Our target is a plasmid mobilization protein from Pseudomonas, or possibly one domain of it.

Target sequence: MSRRLETNKYKHRQISLRMSLAQRAELQQKADLAGLSLNAYVLAATQRSQVTGVNNEQTRELKQLNSWLNRINSNLNMIAKVCNYKKDKVDLLLVNICLSKIKAHVENVAKEYQQ

Starting minibinder sequence: SRRIIIIQAQMASTIQQIYVLKYLIEEFEDDDDDDDDDDFKKLLKTLQKDLKDLKKELKNIKNQ

This is the structural model for those sequences.
Amino acid sequence: MSRRLETNKYKHRQISLRMSLAQRAELQQKADLAGLSLNAYVLAATQRSQVTGVNNEQTRELKQLNSWLNRINSNLNMIAKVCNYKKDKVDLLLVNICLSKIKAHVENVAKEYQQ
Amino acid sequence: SRRIIIIQAQMASTIQQIYVLKYLIEEFEDDDDDDDDDDFKKLLKTLQKDLKDLKKELKNIKNQ
């Protein structure tokens, strides 16, 4: 007879999670809003989540991508604000073409992560 | 690979940002209000460094 837990048991397994009172209240509120017990909510949330340590290289790439996207957004906002402020001095067609090309390149990056 | 395609797209975006900033800096060069010009010049230097870093990263990946 195997001594592995899986062979003799169709019982559910139990784990203990240590958390603060504030963490417990927030988790319970989320479960209530979802219409689930606390146990069911935690299990459902983990099934939709990926373990962050499973692919350290991909996690790092996603963080770098988010940082890059934030910087692009900030740069485009700054350019747009100045061009709106000084639009009499600016070739808006030229700027809009350049901004469209930048957006297209951003979209190409996003498509690579969807594949 | 995906990483190469992403870096190449990042480089292309950075090149376009550099192009727009150089155009804007030149258009505002003789403007009495220098505050926007200084911000654009600082960003241009950052983007030029970013492009250099991306080229280096691309070379390193292609050596793998």

All structures and outcomes here come from computed predictions rather than measurements.

We begin with the binder mutations S13A and V20L, a variant that ranks better than the start. Both sit in helix 1. Alanine 13, like serine, touches target W68. L20 keeps valine's contacts with target I79 and C98 and also reaches V95 and L99. Filling that hydrophobic patch may help, though we cannot separate the two mutations. Both carry forward into the reference, the best design so far, on which each new variant is built and against which it is judged.

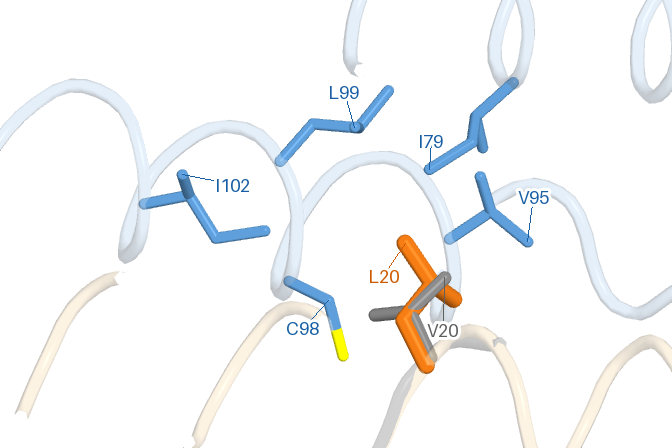
V20L, with the old binder laid onto the new pose, shows the old side chain in gray, the new in orange, and target I79, V95, C98 and L99 in blue. Here and below, any dashes link polar atoms that lie close in one sampled model; some don't hold up in repeat predictions, and the text doesn't count them.

With D31M and L47I, the ranking is essentially unchanged. In the binder's loop, methionine rests against target K89, which aspartate only grazes. In helix 2, either residue at 47 just brushes target N75. We keep the reference.

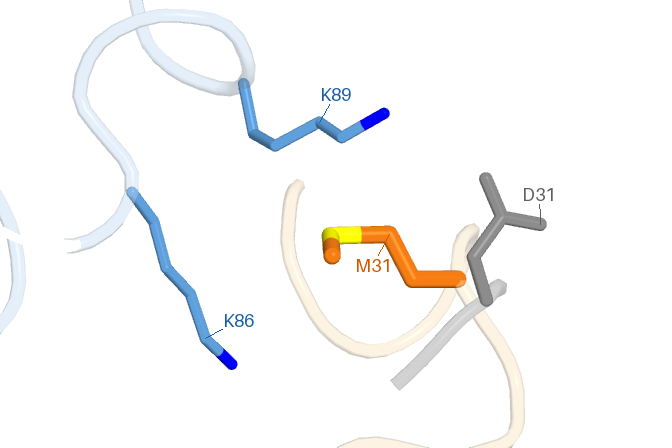
D31M is shown beside target K86 and K89.

L21R with D31L is predicted to diminish binding sharply. In helix 1, position 21 trades a hydrophobic contact with target I79 for a hydrogen bond to target N75. Loop residue L31 meets target V82, while binder F28 loses it. Putting a charge beside a nonpolar surface is a plausible cost, but either mutation could be responsible.

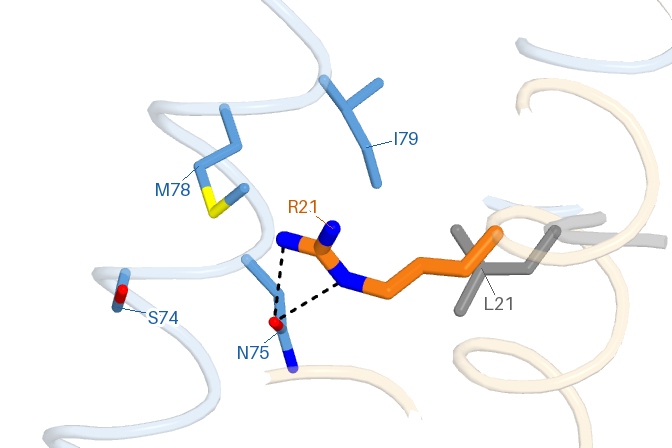
L21R appears with target S74, N75, M78 and I79.

Next come R2P and D32K, which leave the ranking about level. Proline gives up most of arginine's contact with target E112 and Y113 at the start of helix 1, and loop position 32 loses a faint touch on target K86. These peripheral contacts seem to matter little, and the reference stands.

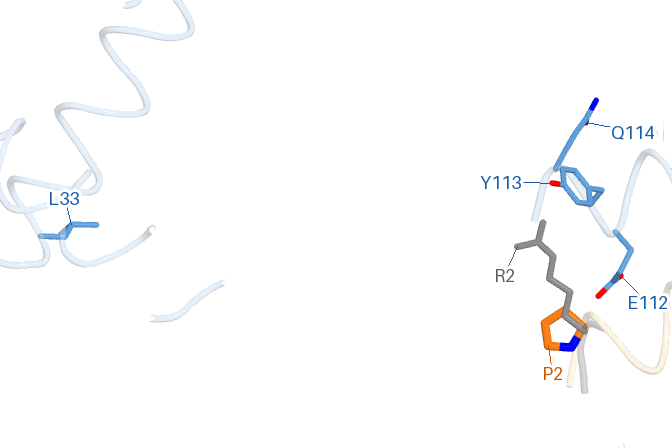
R2P is drawn near target E112, Y113 and Q114.

The pair Q16D and F40W is computed to be unfavorable. Aspartate in helix 1 adds a salt bridge to target K101 and a hydrogen bond to target H105. In helix 2, however, F40 spans target M78, I79 and V82, whereas tryptophan retains only V82. The lost packing may outweigh the polar gains.

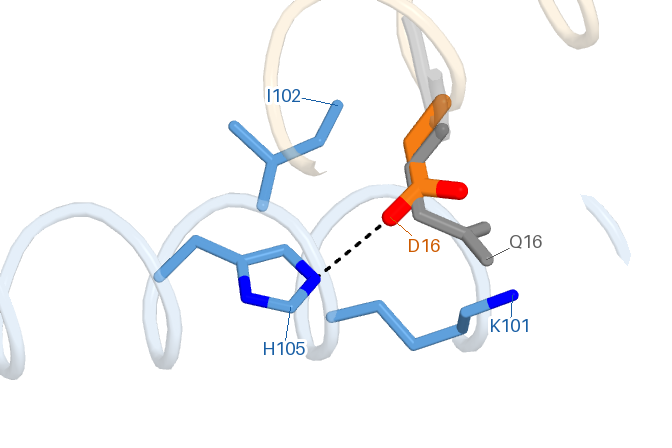
Q16D is shown with target K101, I102 and H105.

S1L plus D36W ranks worse. The binder's first residue makes no lasting contact in either form. In helix 2, tryptophan lies against target V82 and K86 but cannot replace aspartate's salt bridge to that lysine, one possible contributor to the decline.

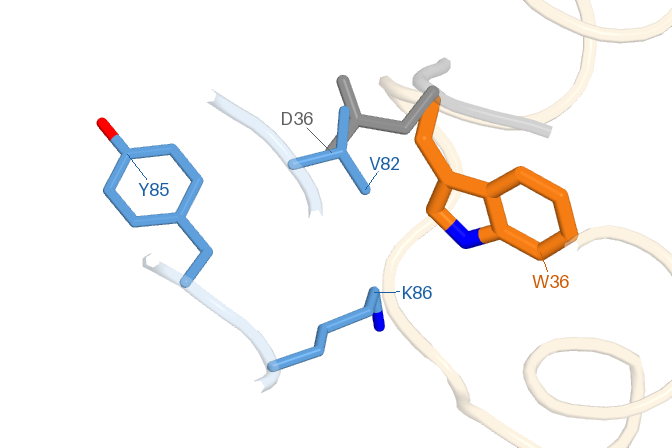
D36W sits beside target V82, Y85 and K86.

Combining L20M and L43V is expected to reduce affinity. Methionine loses leucine's contact with target V95, and the shorter valine in helix 2 shifts from target N75 to M78. Binder F40 also loses target I79, suggesting a looser hydrophobic fit.

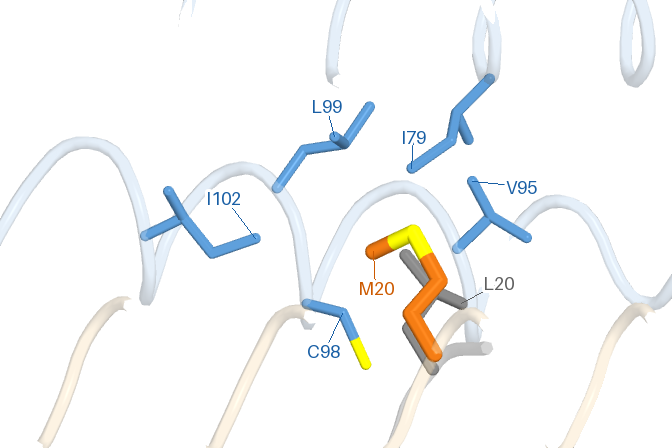
L20M appears among target I79, V95, C98 and L99.

The variant with A13L and T14F ranks far worse. In the reference, these helix 1 residues lie by target W68, alanine in contact and threonine only marginally. Two bulky replacements might crowd that spot, but the variant cannot be placed reliably on the target, so we have no new contacts to check.

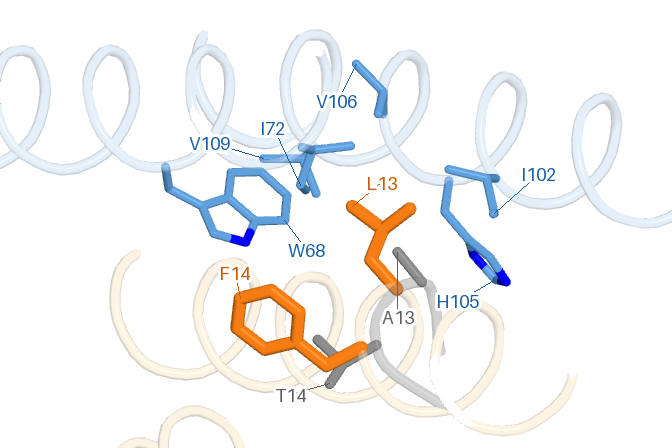
A13L and T14F are drawn with target W68, I72, H105 and V109.

For L24A with D31E, the computed effect is unfavorable. Glutamate in the loop forms salt bridges with target K86 and K89. Meanwhile, alanine in helix 1 gives up leucine's contacts with target C83 and V90, touching V82 instead. The added charge pairs apparently cannot offset the missing hydrophobic bulk.

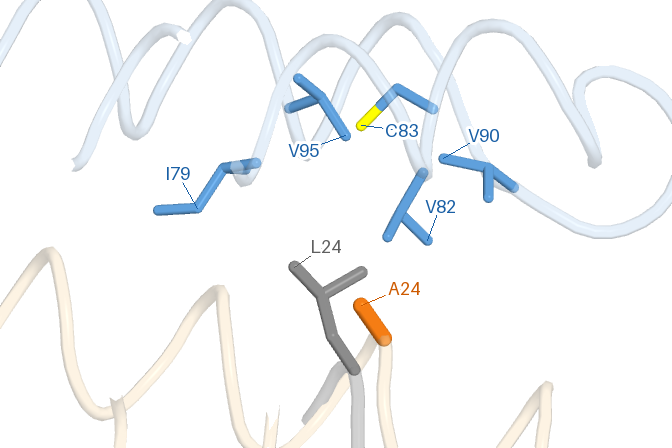
L24A is shown with target V82, C83 and V90.

Y19V and D36L together are computed to be roughly neutral, so neither is kept. Valine in helix 1 loses tyrosine's contact with target C98. Leucine 36 lies against target V82 and K86 without the salt bridge. That bridge therefore looks dispensable here, and its loss alone may not explain the D36W variant.

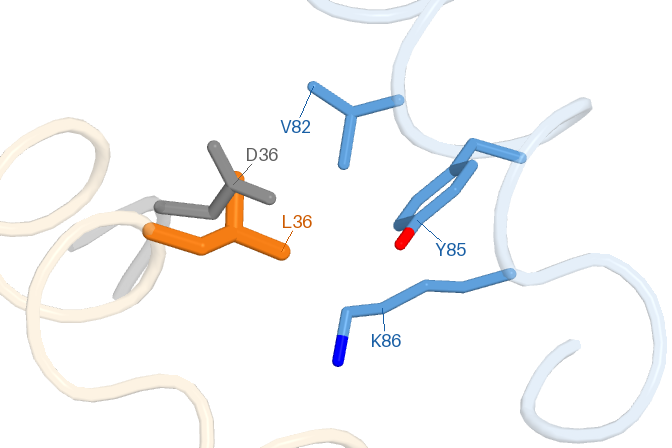
D36L appears beside target V82, Y85 and K86.

Now take A12Q and L47F, which are predicted to diminish binding. Position 12 in helix 1 stays against target H105. Phenylalanine in helix 2 reaches target R71, I72 and N75, where leucine hardly engages at all. The contacts grow, so they do not explain this result.

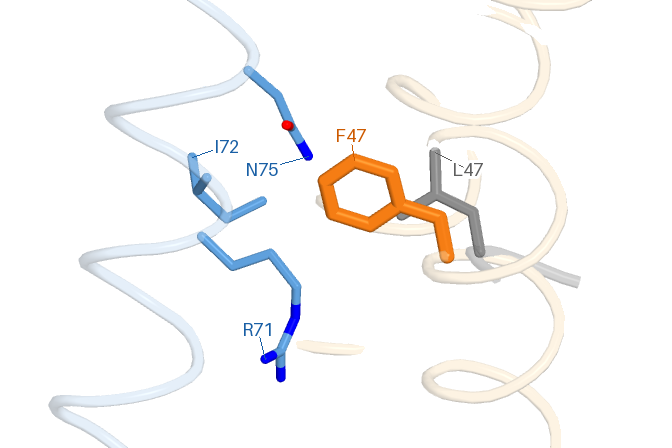
L47F is drawn with target R71, I72 and N75.

A9Q and Q10L, neighbors in helix 1, are expected to enhance affinity. Where alanine only skims the surface, Q9 hydrogen-bonds to target H105 and N108. L10 keeps the contact with target W68 and adds V109, and binder D50 and L54 also settle against that tryptophan. Each new side chain seems matched to its surroundings, one polar and one nonpolar, although their shares are unknown. Both join the reference.

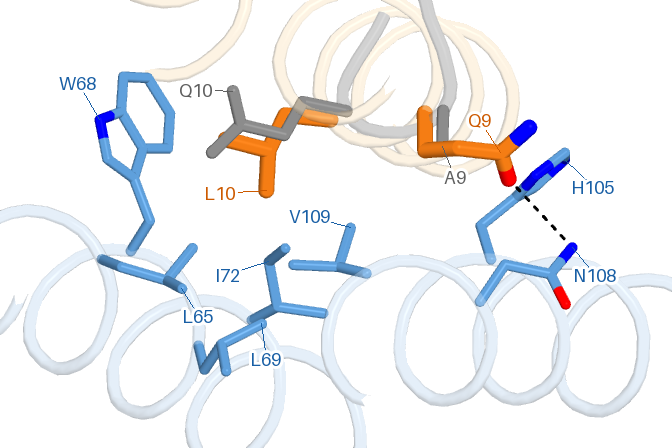
Q10L and A9Q are shown with target W68, H105, N108 and V109.

Introducing Y23F and F28Y is computed to be strongly unfavorable. Late in helix 1, removing the Y23 hydroxyl removes its hydrogen bond to the backbone of target D91, though the ring still meets target L94. Adding a hydroxyl at 28 preserves contact with target V82, K86 and V90 but loses K89. Either small change could be costly.

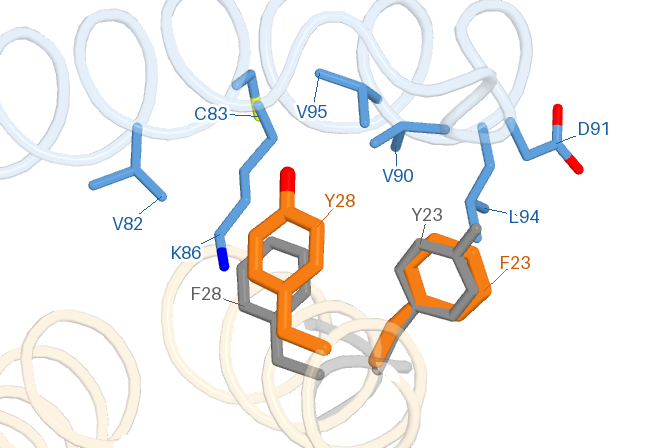
F28Y and Y23F appear with target V82, K86, V90, D91 and L94.

With L10S and L24F, the design ranks much worse. Serine keeps target W68 but loses V109. Phenylalanine adds target I79, V82 and V95 to leucine's contacts, yet binder L21 and F40 both lose target I79. The larger ring may displace its neighbors while serine leaves a gap.

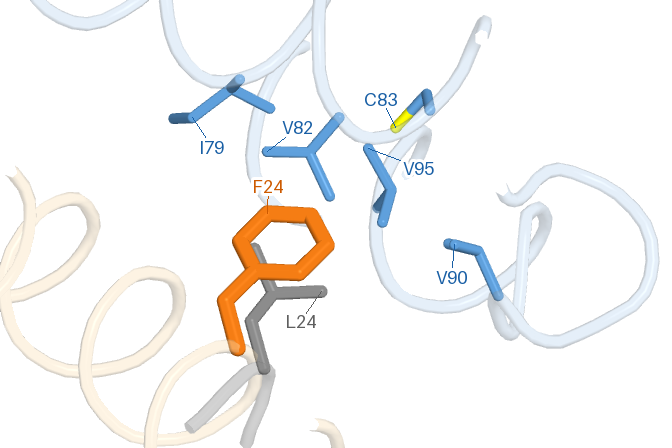
L24F sits among target I79, V82, C83, V90 and V95.

Q9N paired with F28Y is expected to reduce affinity. The shorter asparagine retains the hydrogen bonds to target H105 and N108 but no longer reaches V109. Tyrosine this time loses target V82 and V90. Both variants containing F28Y fare poorly, which casts suspicion on it without isolating it.

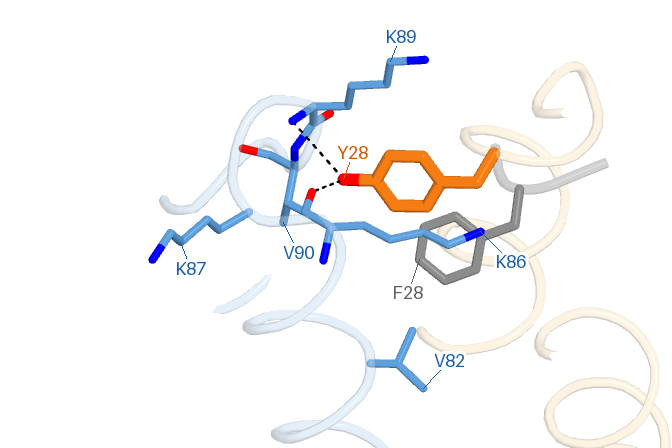
F28Y is drawn beside target V82, K86, K89 and V90.

In helix 2, L47V and L54F make no appreciable difference to the ranking. Position 47 remains at the fringe of target N75, and phenylalanine leans on target W68 as leucine does. These sites seem tolerant of such swaps, and the reference stays.

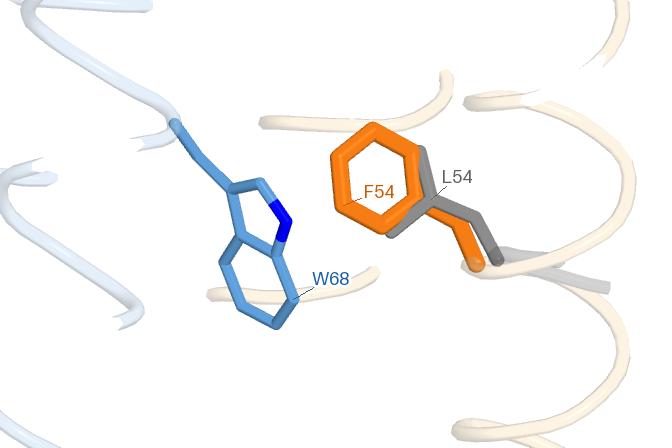
L54F is shown next to target W68.

L20F with F28I is predicted to diminish binding greatly. F20 meets the same target residues as leucine, so its bulk brings no new partners. Isoleucine 28 barely reaches target V82 and abandons K86, K89 and V90. Losing that aromatic cover at the end of helix 1 is a likely cost, perhaps alongside crowding at 20.

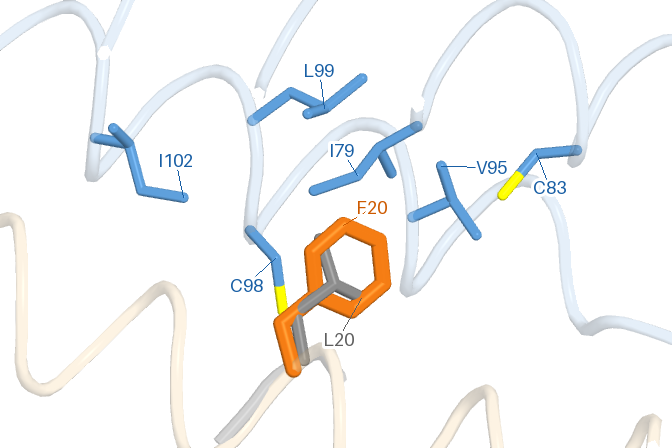
L20F appears among target I79, V95, C98 and L99.

Q16T with L43M is predicted to boost binding. Threonine in helix 1 keeps target I102 and adds C98. In helix 2, leucine touches only target N75, while the longer, flexible methionine also reaches M78 and I79, taking over those contacts from binder F40. A closer fit at either site could account for the gain, and both mutations are kept.

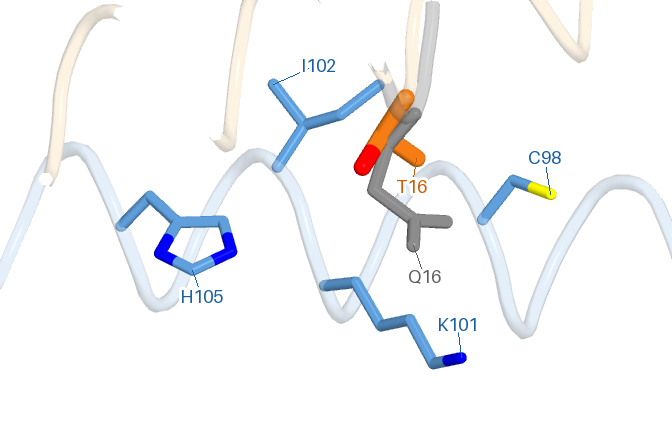
Q16T is drawn with target C98, K101, I102 and H105.

That variant is our best overall. It carries A9Q, Q10L, S13A, Q16T, V20L and L43M, ranks far better than the start, and has a confidently predicted interface.

Final sequence: SRRIIIIQQLMAATITQIYLLKYLIEEFEDDDDDDDDDDFKKMLKTLQKDLKDLKKELKNIKNQ

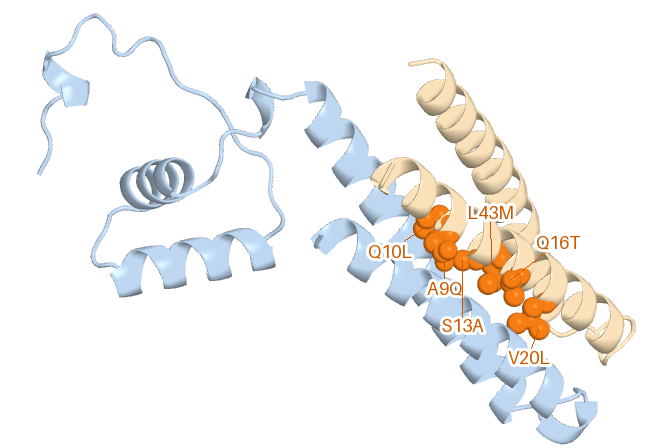
The final complex shows the target in pale blue and the binder in pale orange, with mutated side chains as orange spheres.

So what does this target want? Since the mutations come in pairs, preferences at single positions remain inferences. The predictions favor a closely fitted hydrophobic face: binder L20, L21 and L24 against the target patch around I79, C83, V95 and L99, F28 over target V82 and V90, and a flexible M43 reaching target M78 and I79. At the other end, they favor leucine at 10 against target W68 and V109, with a small residue at 13 and a compact, uncharged one at 16. Polar groups are favored where they have specific partners, as Q9 has in target H105 and N108, Q17 in target N75, and Y23 in the backbone of target D91.

The predictions argue against a charge at binder position 21, bulk at 13 and 14 together, aromatic rings at 20 or 24, alanine at 24, tryptophan at 40, and tyrosine or isoleucine at 28. They give little reason to add salt bridges at the expense of hydrophobic fit.